A binder for PtxR, a lambda repressor-like protein from Gammaproteobacteria, faces a mixed surface of nonpolar side chains, charged groups and loop backbone. It has to cover the greasy parts without stripping water from polar groups for which it offers no partner. Every structure and effect on binding described here comes from computational prediction, not measurement.

Target sequence: MSQNIFELFTDDPVEFNMKHLKAQLFMVLITLIRQKGWNQATAAHELSITKPRMSNLFKGYLDKFSIDALLHMLVRIGYKVDADFDPENKALPLVINLKKAML

Starting minibinder, 64 residues: SEEREIIIAALLNFIQSKLGEIEFYVFILEQLPLDEEDREKYIKEIKKDIEQIKIAIKLLEELL

Folding the sequences together gives this model.
Amino acid sequence: MSQNIFELFTDDPVEFNMKHLKAQLFMVLITLIRQKGWNQATAAHELSITKPRMSNLFKGYLDKFSIDALLHMLVRIGYKVDADFDPENKALPLVINLKKAML
Amino acid sequence: SEEREIIIAALLNFIQSKLGEIEFYVFILEQLPLDEEDREKYIKEIKKDIEQIKIAIKLLEELL
């Protein structure tokens, strides 16, 4: 589809924010895998995913992964998601944290 | 005007979206062992995003 002024007026803020979150999770996951020093075969084994799926991850194919899949892989390498909710804070009622689970 | 403010906000959102794409592509180019074909693909996408940002900035300047 052509990139022009009409596309600016059809930008979906939900789609934009979800894509942005997915990209952030993807980059975090790659960083953590690289910090482990794993080659692709080892990473695939540790994450319990197929070698082709690991290859897609290491090619940057963001559209091949859901947010759910990225979160599952982060949990498998030892992280957890925590939510802090404060309904009295109108500006920042919810904070989502990704923390290392030391269990 | 209200219409002008809506267009300015749309241009700023568009620019922010394209900058986010560039950040991701640069991360991929720096952090992953891509073959030449995949590297050229990401470089091409970055250049496309840069040109689109230039157009959006020009339009924004004309509205201010």
């Amino acid at each position: 589809m052509s990139q022009n002024i009409f596309e600016l007026f059809t930008d979906d803020p939900v789609e934009f924010n979800m894509k942005h979150l997915k990209a952030q999770l993807f980059m975090v996951l790659i960083t953590l895998i690289r910090q482990k020093g794993w080659n692709q075969a080892t990473a695939a084994h540790e994450l319990s995913i197929t070698k082709p799926r690991m290859s897609n991850l290491f090619k940057g194919y963001l559209d091949k992964f859901s947010i759910d899949a990225l979160l599952h892989m982060l949990v498998r390498i030892g992280y957890k998601v925590d939510a802090d909710f404060d309904p009295e804070n109108k500006a920042l009622p919810l904070v989502i944290n990704l923390k290392k689970a030391m269990l | 005007s209200e219409e002008r403010e809506i267009i300015i906000a749309a241009l700023l959102n568009f620019i922010q979206s394209k900058l986010g794409e560039i950040e991701f592509y640069v991360f991929i180019l720096e952090q992953l062992p891509l073959d030449e074909e995949d590297r050229e693909k990401y470089i091409k996408e970055i250049k496309k995003d840069i040109e689109q940002i230039k157009i959006a900035i020009k339009l924004l300047e004309e509205l201010l």

Along the binder's first helix, Ile7 and Ala10 lie against target Phe9, Phe24 nestles among target Ala23, Phe26, Met27 and Leu62, and Phe27 rests on target Met27 and Ile30. A loop leads to the second helix, where Tyr42 hydrogen-bonds to the target backbone. This design is the initial running best. Residues belong to the binder unless marked as the target's.

## Variant 1

With p.Phe27Ala and p.Leu59Glu in place, the binder is predicted to bind worse. Alanine lacks the ring that covered target Met27 and Ile30, while glutamate puts a charge where Leu59 grazed target Ile5. Either could be costly, but the variant cannot be placed reliably on the target. The starting design stays.

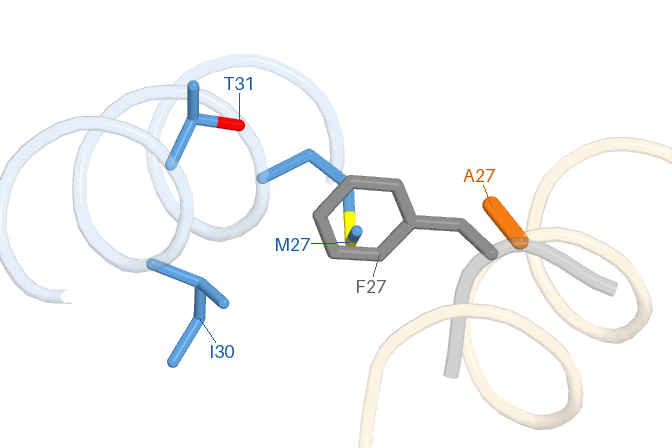
Binder mutation p.Phe27Ala, with the old side chain gray, the new one orange and target Met27, Ile30 and Thr31 blue. Here and below, any dashes link polar atoms that lie close in one sampled model; the description keeps to bonds found in a majority of the models.

## Variant 2

Together, p.Phe27Glu, p.Ile28Gln and p.Lys48Arg make predicted binding far worse and are discarded. No dependable complex emerges. Phe27 covered nonpolar side chains and Ile28 met target Phe26 and Gly60, so polar replacements probably pay for shedding water with little return. Lys48 had no consistent contact.

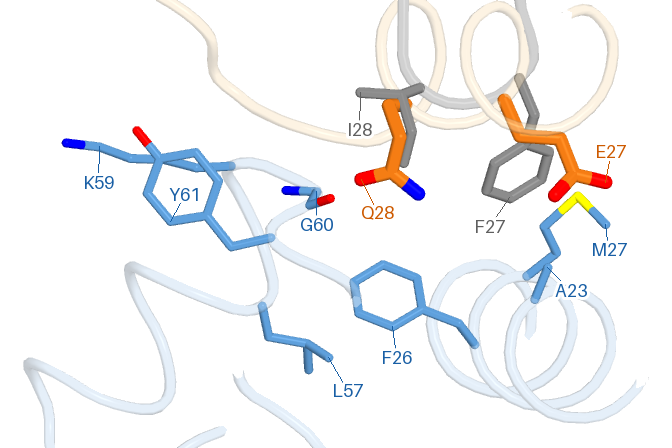
Mutations p.Phe27Glu and p.Ile28Gln, laid onto the earlier pose near target Phe26, Met27 and Gly60.

## Variant 3

With p.Gln31Glu, p.Ile43Lys and p.Lys47Glu, computed binding comes out about equal to the running best, which stays. Glu31 turns a hydrogen bond with target Arg34 into a salt bridge and keeps the backbone hydrogen bond. Leu11 picks up target Phe9, while positions 43 and 47 remain out of steady contact. Water competes for charged groups, which may explain the lack of gain.

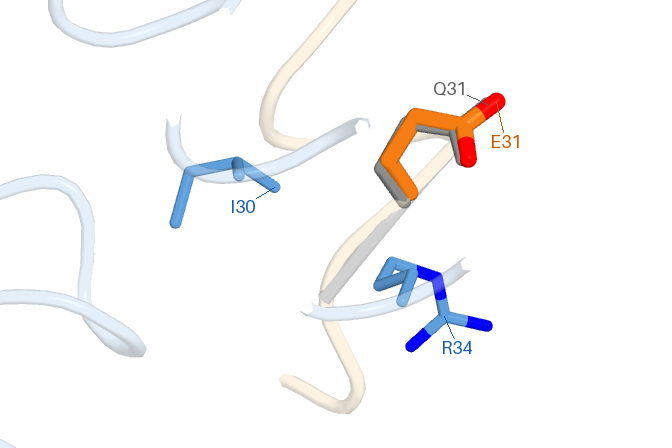
Mutation p.Gln31Glu beside target Ile30 and Arg34.

## Variant 4

The model estimates that p.Ile7Lys and p.Leu59Val boost binding, making this the running best. Val59 packs against target Ile5 and Phe9, where leucine only brushed the former. Position 7 moves from target Phe9 to target Phe6, and Leu11 and Ala56 close in on target Phe9. A snugger fit around that ring is a plausible cause, though neither mutation is tested alone.

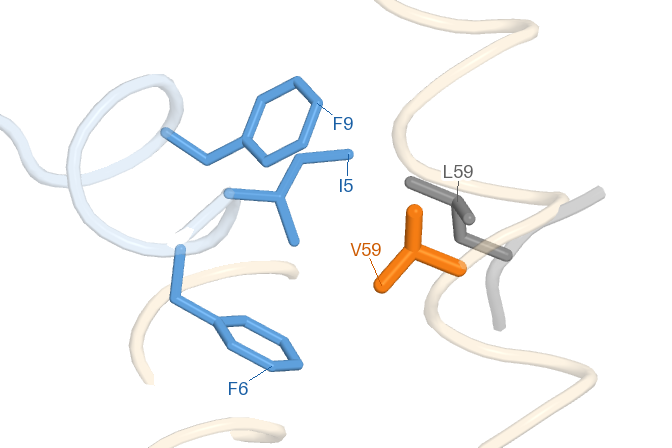
Mutation p.Leu59Val with target Ile5, Phe6 and Phe9.

## Variant 5

With p.Ala10Ser in place, the binder is expected to bind about the same. Alanine now only skims target Phe9, and serine adds just a glancing touch on target Thr10. The hydroxyl appears to find no useful partner, and Ala10 stays.

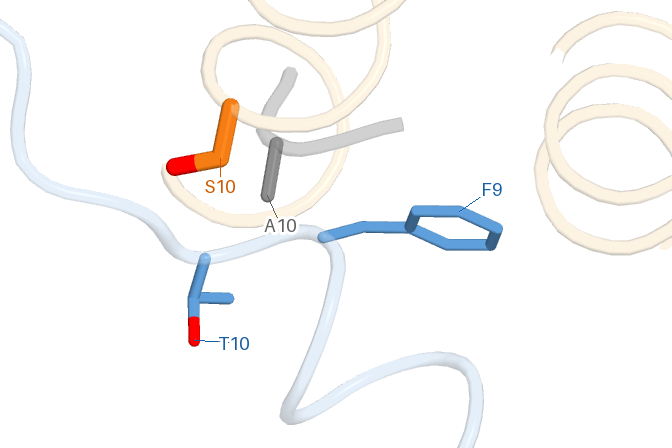
Mutation p.Ala10Ser near target Phe9 and Thr10.

## Variant 6

Introducing p.Asn13Arg, p.Ser17His and p.Gln31Glu makes no clear difference to predicted binding. Arg13 grazes target Pro13, where asparagine had no steady partner. His17 keeps serine's packing against target Phe16 but loses its hydrogen bond to target Asp11, and Glu31 again pairs with target Arg34. Gains and losses may cancel, and none of the mutations is kept.

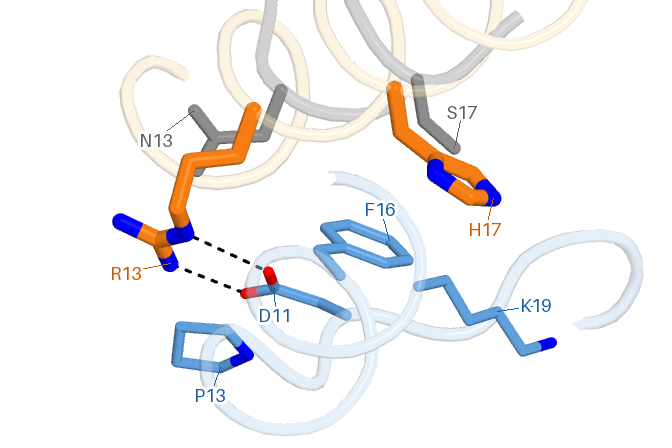
Mutations p.Ser17His and p.Asn13Arg with target Asp11, Pro13 and Phe16.

## Variant 7

With p.Phe24Trp and p.Val59Ile, modelled binding comes out far weaker than for the running best, and both are dropped. The bound position becomes uncertain. Tryptophan may be too bulky for the space among target Ala23, Phe26, Met27 and Leu62, although isoleucine could also disturb valine's fit against target Ile5 and Phe9.

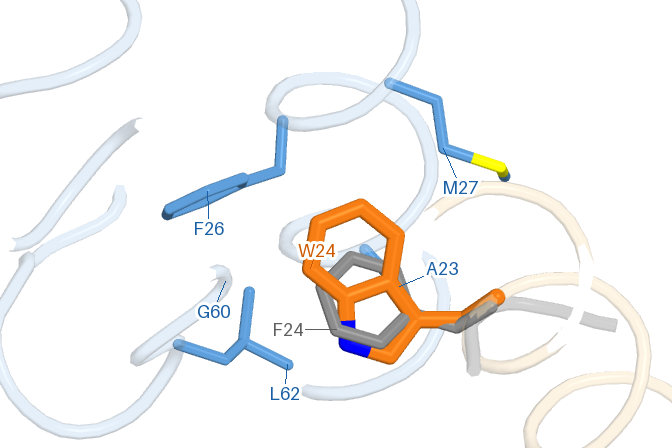
Mutation p.Phe24Trp among target Ala23, Phe26, Met27 and Leu62.

## Variant 8

The model estimates that p.Ser17His and p.Glu21Met leave binding about unchanged, so the running best stands. His17 gives up the hydrogen bond to target Asp11 and reaches target His20. Met21 trades a salt bridge with target Lys19 for packing against target Lys19, His20 and Ala23. The binder shifts, gaining and losing contacts elsewhere, and the new packing seems only to repay what is lost.

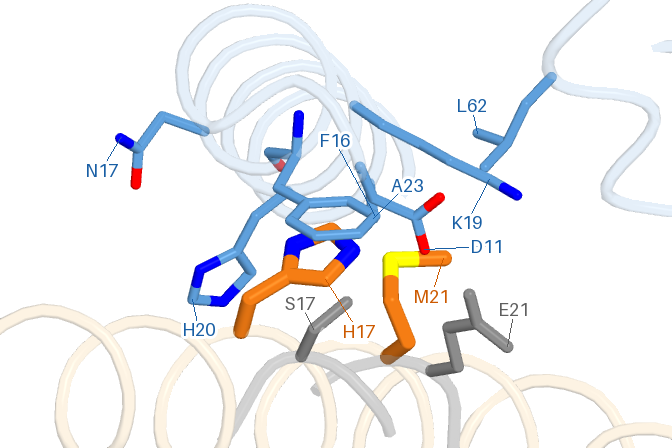
Mutations p.Ser17His and p.Glu21Met with target Asp11, Phe16, Lys19, His20 and Ala23.

## Variant 9

With p.Ile55Met in place, predicted binding is about the same. Branched isoleucine and flexible methionine both lie against target Phe9, which apparently accepts either nonpolar shape. Ile55 stays.

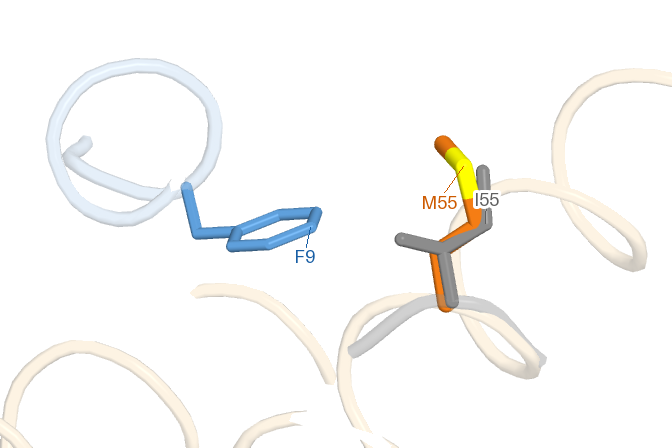
Mutation p.Ile55Met beside target Phe9.

## Variant 10

The pair p.Phe27Leu and p.Tyr42His makes little difference to computed binding and is not adopted. Leu27 holds target Met27 but no longer reaches target Ile30. His42 keeps the hydrogen bond to the backbone of target Lys59, loses that to target Gly60, and rests against target Gly60 and Tyr61. As the binder shifts, new contacts, including a hydrogen bond from Asn13 to target Asn17, may offset the losses.

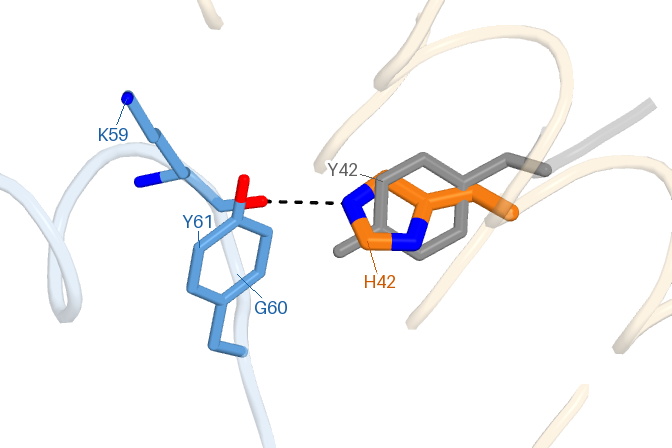
Mutation p.Tyr42His with target Lys59, Gly60 and Tyr61.

## Variant 11

With p.Glu21Asn and p.Phe27Glu, predicted binding comes out far weaker, and the running best stays. There is no trustworthy complex to inspect. Neutral asparagine cannot keep the salt bridge to target Lys19, and glutamate again replaces the ring on target Met27 and Ile30. Both variants carrying Glu27 fare very poorly, suggesting that this patch disfavors a carboxylate.

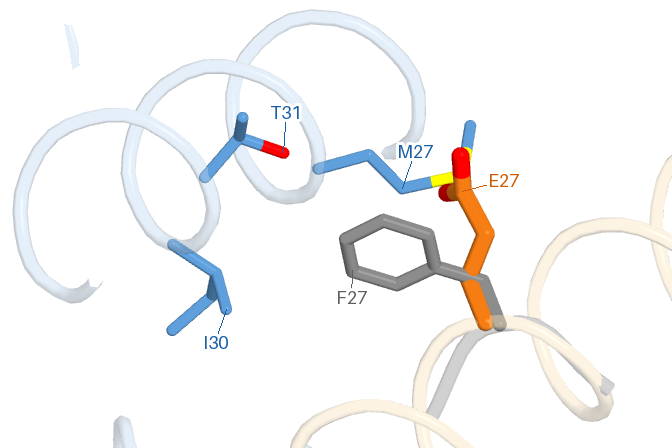
Mutation p.Phe27Glu, laid onto the earlier pose by target Met27, Ile30 and Thr31.

## Variant 12

The model estimates that p.Leu11Ile, p.Phe27Ile and p.Ile55Ser greatly diminish binding, and all are rejected. The binder's placement is unresolved. Leu11 and Ile55 both touched target Phe9, so reshaping one and making the other small and polar may uncover that ring. Isoleucine, branched close to the backbone, may also cover target Met27 and Ile30 poorly.

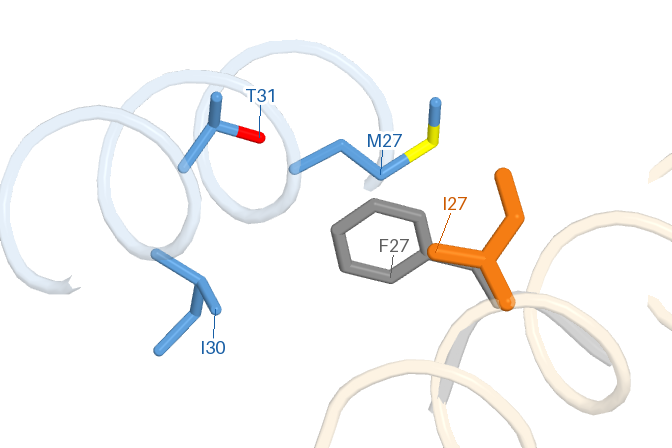
Mutation p.Phe27Ile near target Met27, Ile30 and Thr31.

## Variant 13

With p.Ile28Leu, p.Tyr42His and p.Ile55Met in place, the binder is predicted to bind better and becomes the running best. The local contacts do not explain why. Leu28 keeps target Gly60 but loses target Phe26, His42 retains only the hydrogen bond to the backbone of target Lys59, and Met55 stays on target Phe9.

The benefit may lie in a shift of the whole binder, which brings Leu11 onto target Ile5, Phe14 onto target Phe6 and Asn13 into a hydrogen bond with target Asn17. In exchange, Lys7 leaves target Phe6 and Leu34 leaves target Lys59.

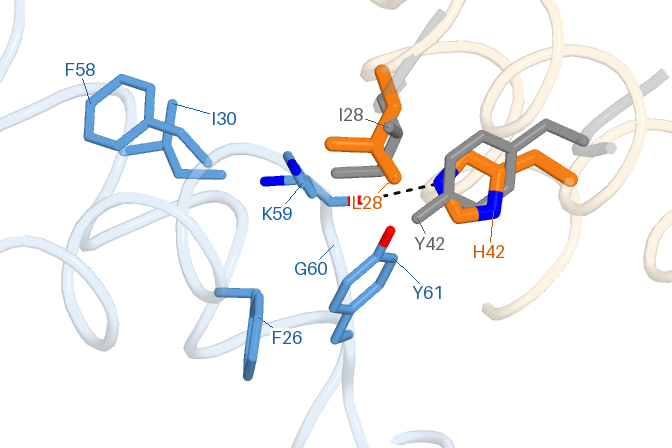
Mutations p.Ile28Leu and p.Tyr42His with target Phe26, Lys59, Gly60 and Tyr61.

## Variant 14

Combining p.Phe24Val and p.Phe27Tyr makes modelled binding far worse, so both phenylalanines stay. No reliable arrangement is found. Valine is probably too small to span the surface from target Ala23 to target Leu62, while tyrosine brings a hydroxyl toward nonpolar target Met27 and Ile30. Their effects cannot be separated.

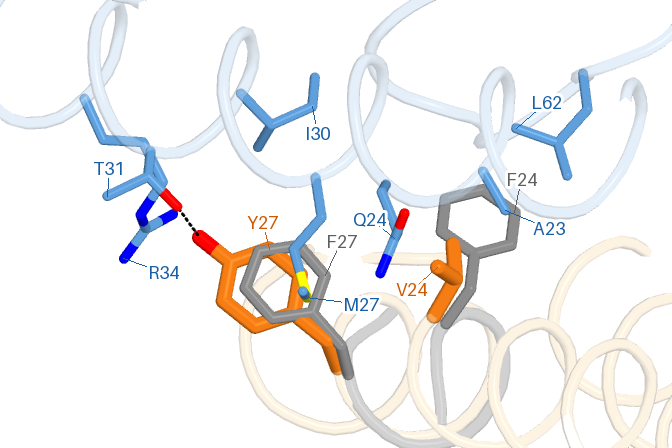
Mutations p.Phe24Val and p.Phe27Tyr with target Ala23, Met27, Ile30 and Leu62.

## Variant 15

With p.Ala9Arg and p.Lys41Ala, computed binding comes out far weaker than for the running best, which is retained. Position 9 has no steady contact before or after, but Ala41 loses the packing that lysine's long chain made against target Tyr61. The binder also shifts, surrendering the contacts that Leu11, Asn13 and Phe14 gained in variant 13 while recovering some older ones. The lost packing and the shift may both contribute.

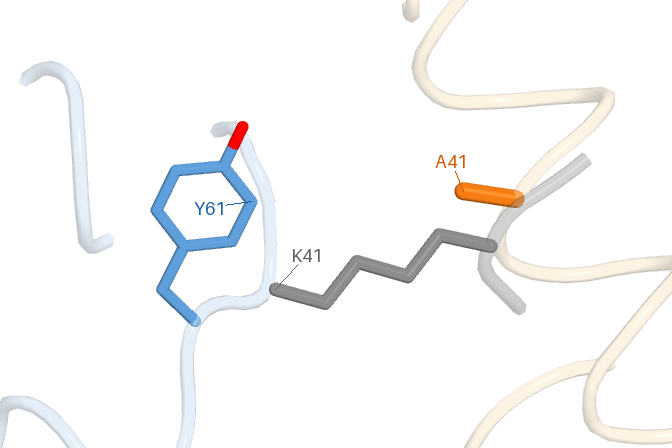
Mutation p.Lys41Ala beside target Tyr61.

## Variant 16

The model estimates that p.Lys7Met and p.Leu28Val diminish binding, and neither is kept. Met7 adds target Met1 to the existing contact with target Ile5, and Val28 still meets target Gly60. Elsewhere Leu34 regains target Lys59, but Glu45 loses its salt bridge to target Lys19. That loss, or valine's weaker preference for helices, could outweigh the extra packing.

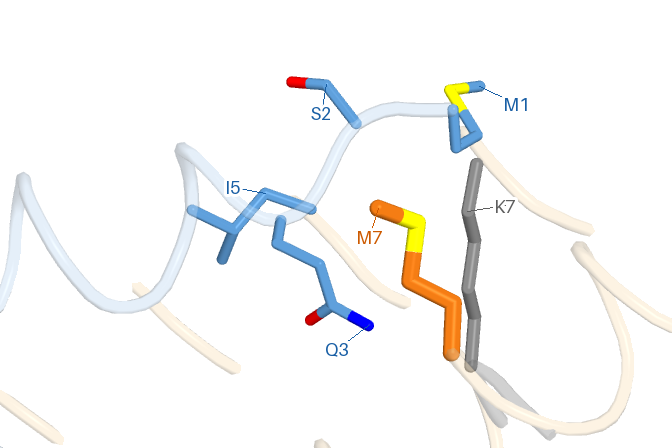
Mutation p.Lys7Met near target Met1 and Ile5.

## Variant 17

With p.Ala10Ser in place, the binder is expected to bind better and becomes the running best. The contacts offer no clear reason: alanine packed against target Phe6, serine merely brushes target Phe16, and Glu23 loses touch with target Met27. The same mutation was neutral in variant 5, so its value appears to depend on the mutations and shift introduced in variant 13.

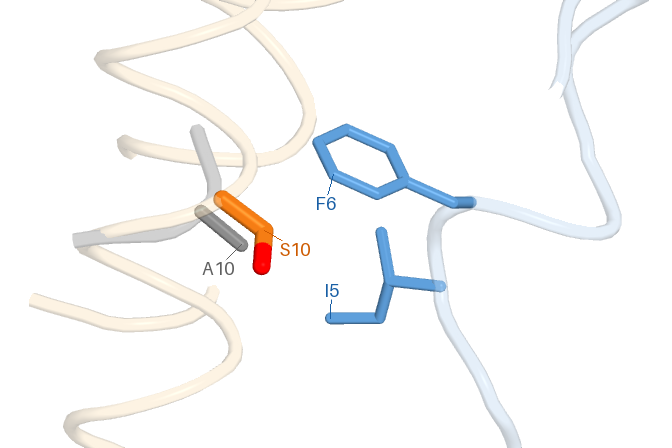
Mutation p.Ala10Ser with target Ile5 and Phe6.

## What the target asks of a binder

Variant 17 is the best design overall, predicted to bind far better than the start and with a confidently modelled interface. It carries p.Ile7Lys, p.Ala10Ser, p.Ile28Leu, p.Tyr42His, p.Ile55Met and p.Leu59Val.

Final sequence: SEEREIKIASLLNFIQSKLGEIEFYVFLLEQLPLDEEDREKHIKEIKKDIEQIKMAIKVLEELL

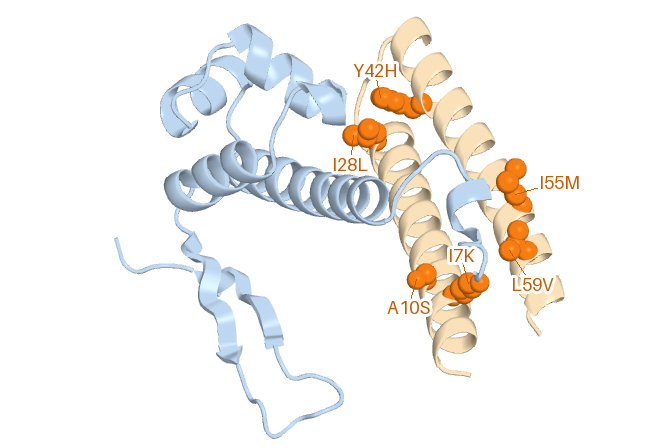
The final complex, with the target pale blue, the binder pale orange and side chains that differ from the start as orange spheres.

The predictions favor a nonpolar center, with Phe24 among target Ala23, Phe26, Met27 and Leu62, Phe27 over target Met27 and Ile30, and Leu28 and Leu32 alongside. They also favor a second nonpolar cluster, in which Leu11, Met55, Ala56 and Val59 surround target Phe9.

Around these patches, the favored design supplies matching polar groups. Glu21 and Glu45 pair with target Lys19, and Lys18 with target Asp11. Hydrogen bonds link Asn13 to target Asn17, Gln31 to target Arg34 and His42 to the backbone of target Lys59, while the long chain of Lys41 lies on target Tyr61.

The warnings are less certain, because each comes from mutations made together. The predictions disfavor enlarging or shrinking Phe24, and replacing Phe27 with alanine, glutamate, isoleucine or tyrosine; only leucine appears tolerated there. They also argue against shortening Lys41 and against placing polar side chains at positions 28, 55 or 59.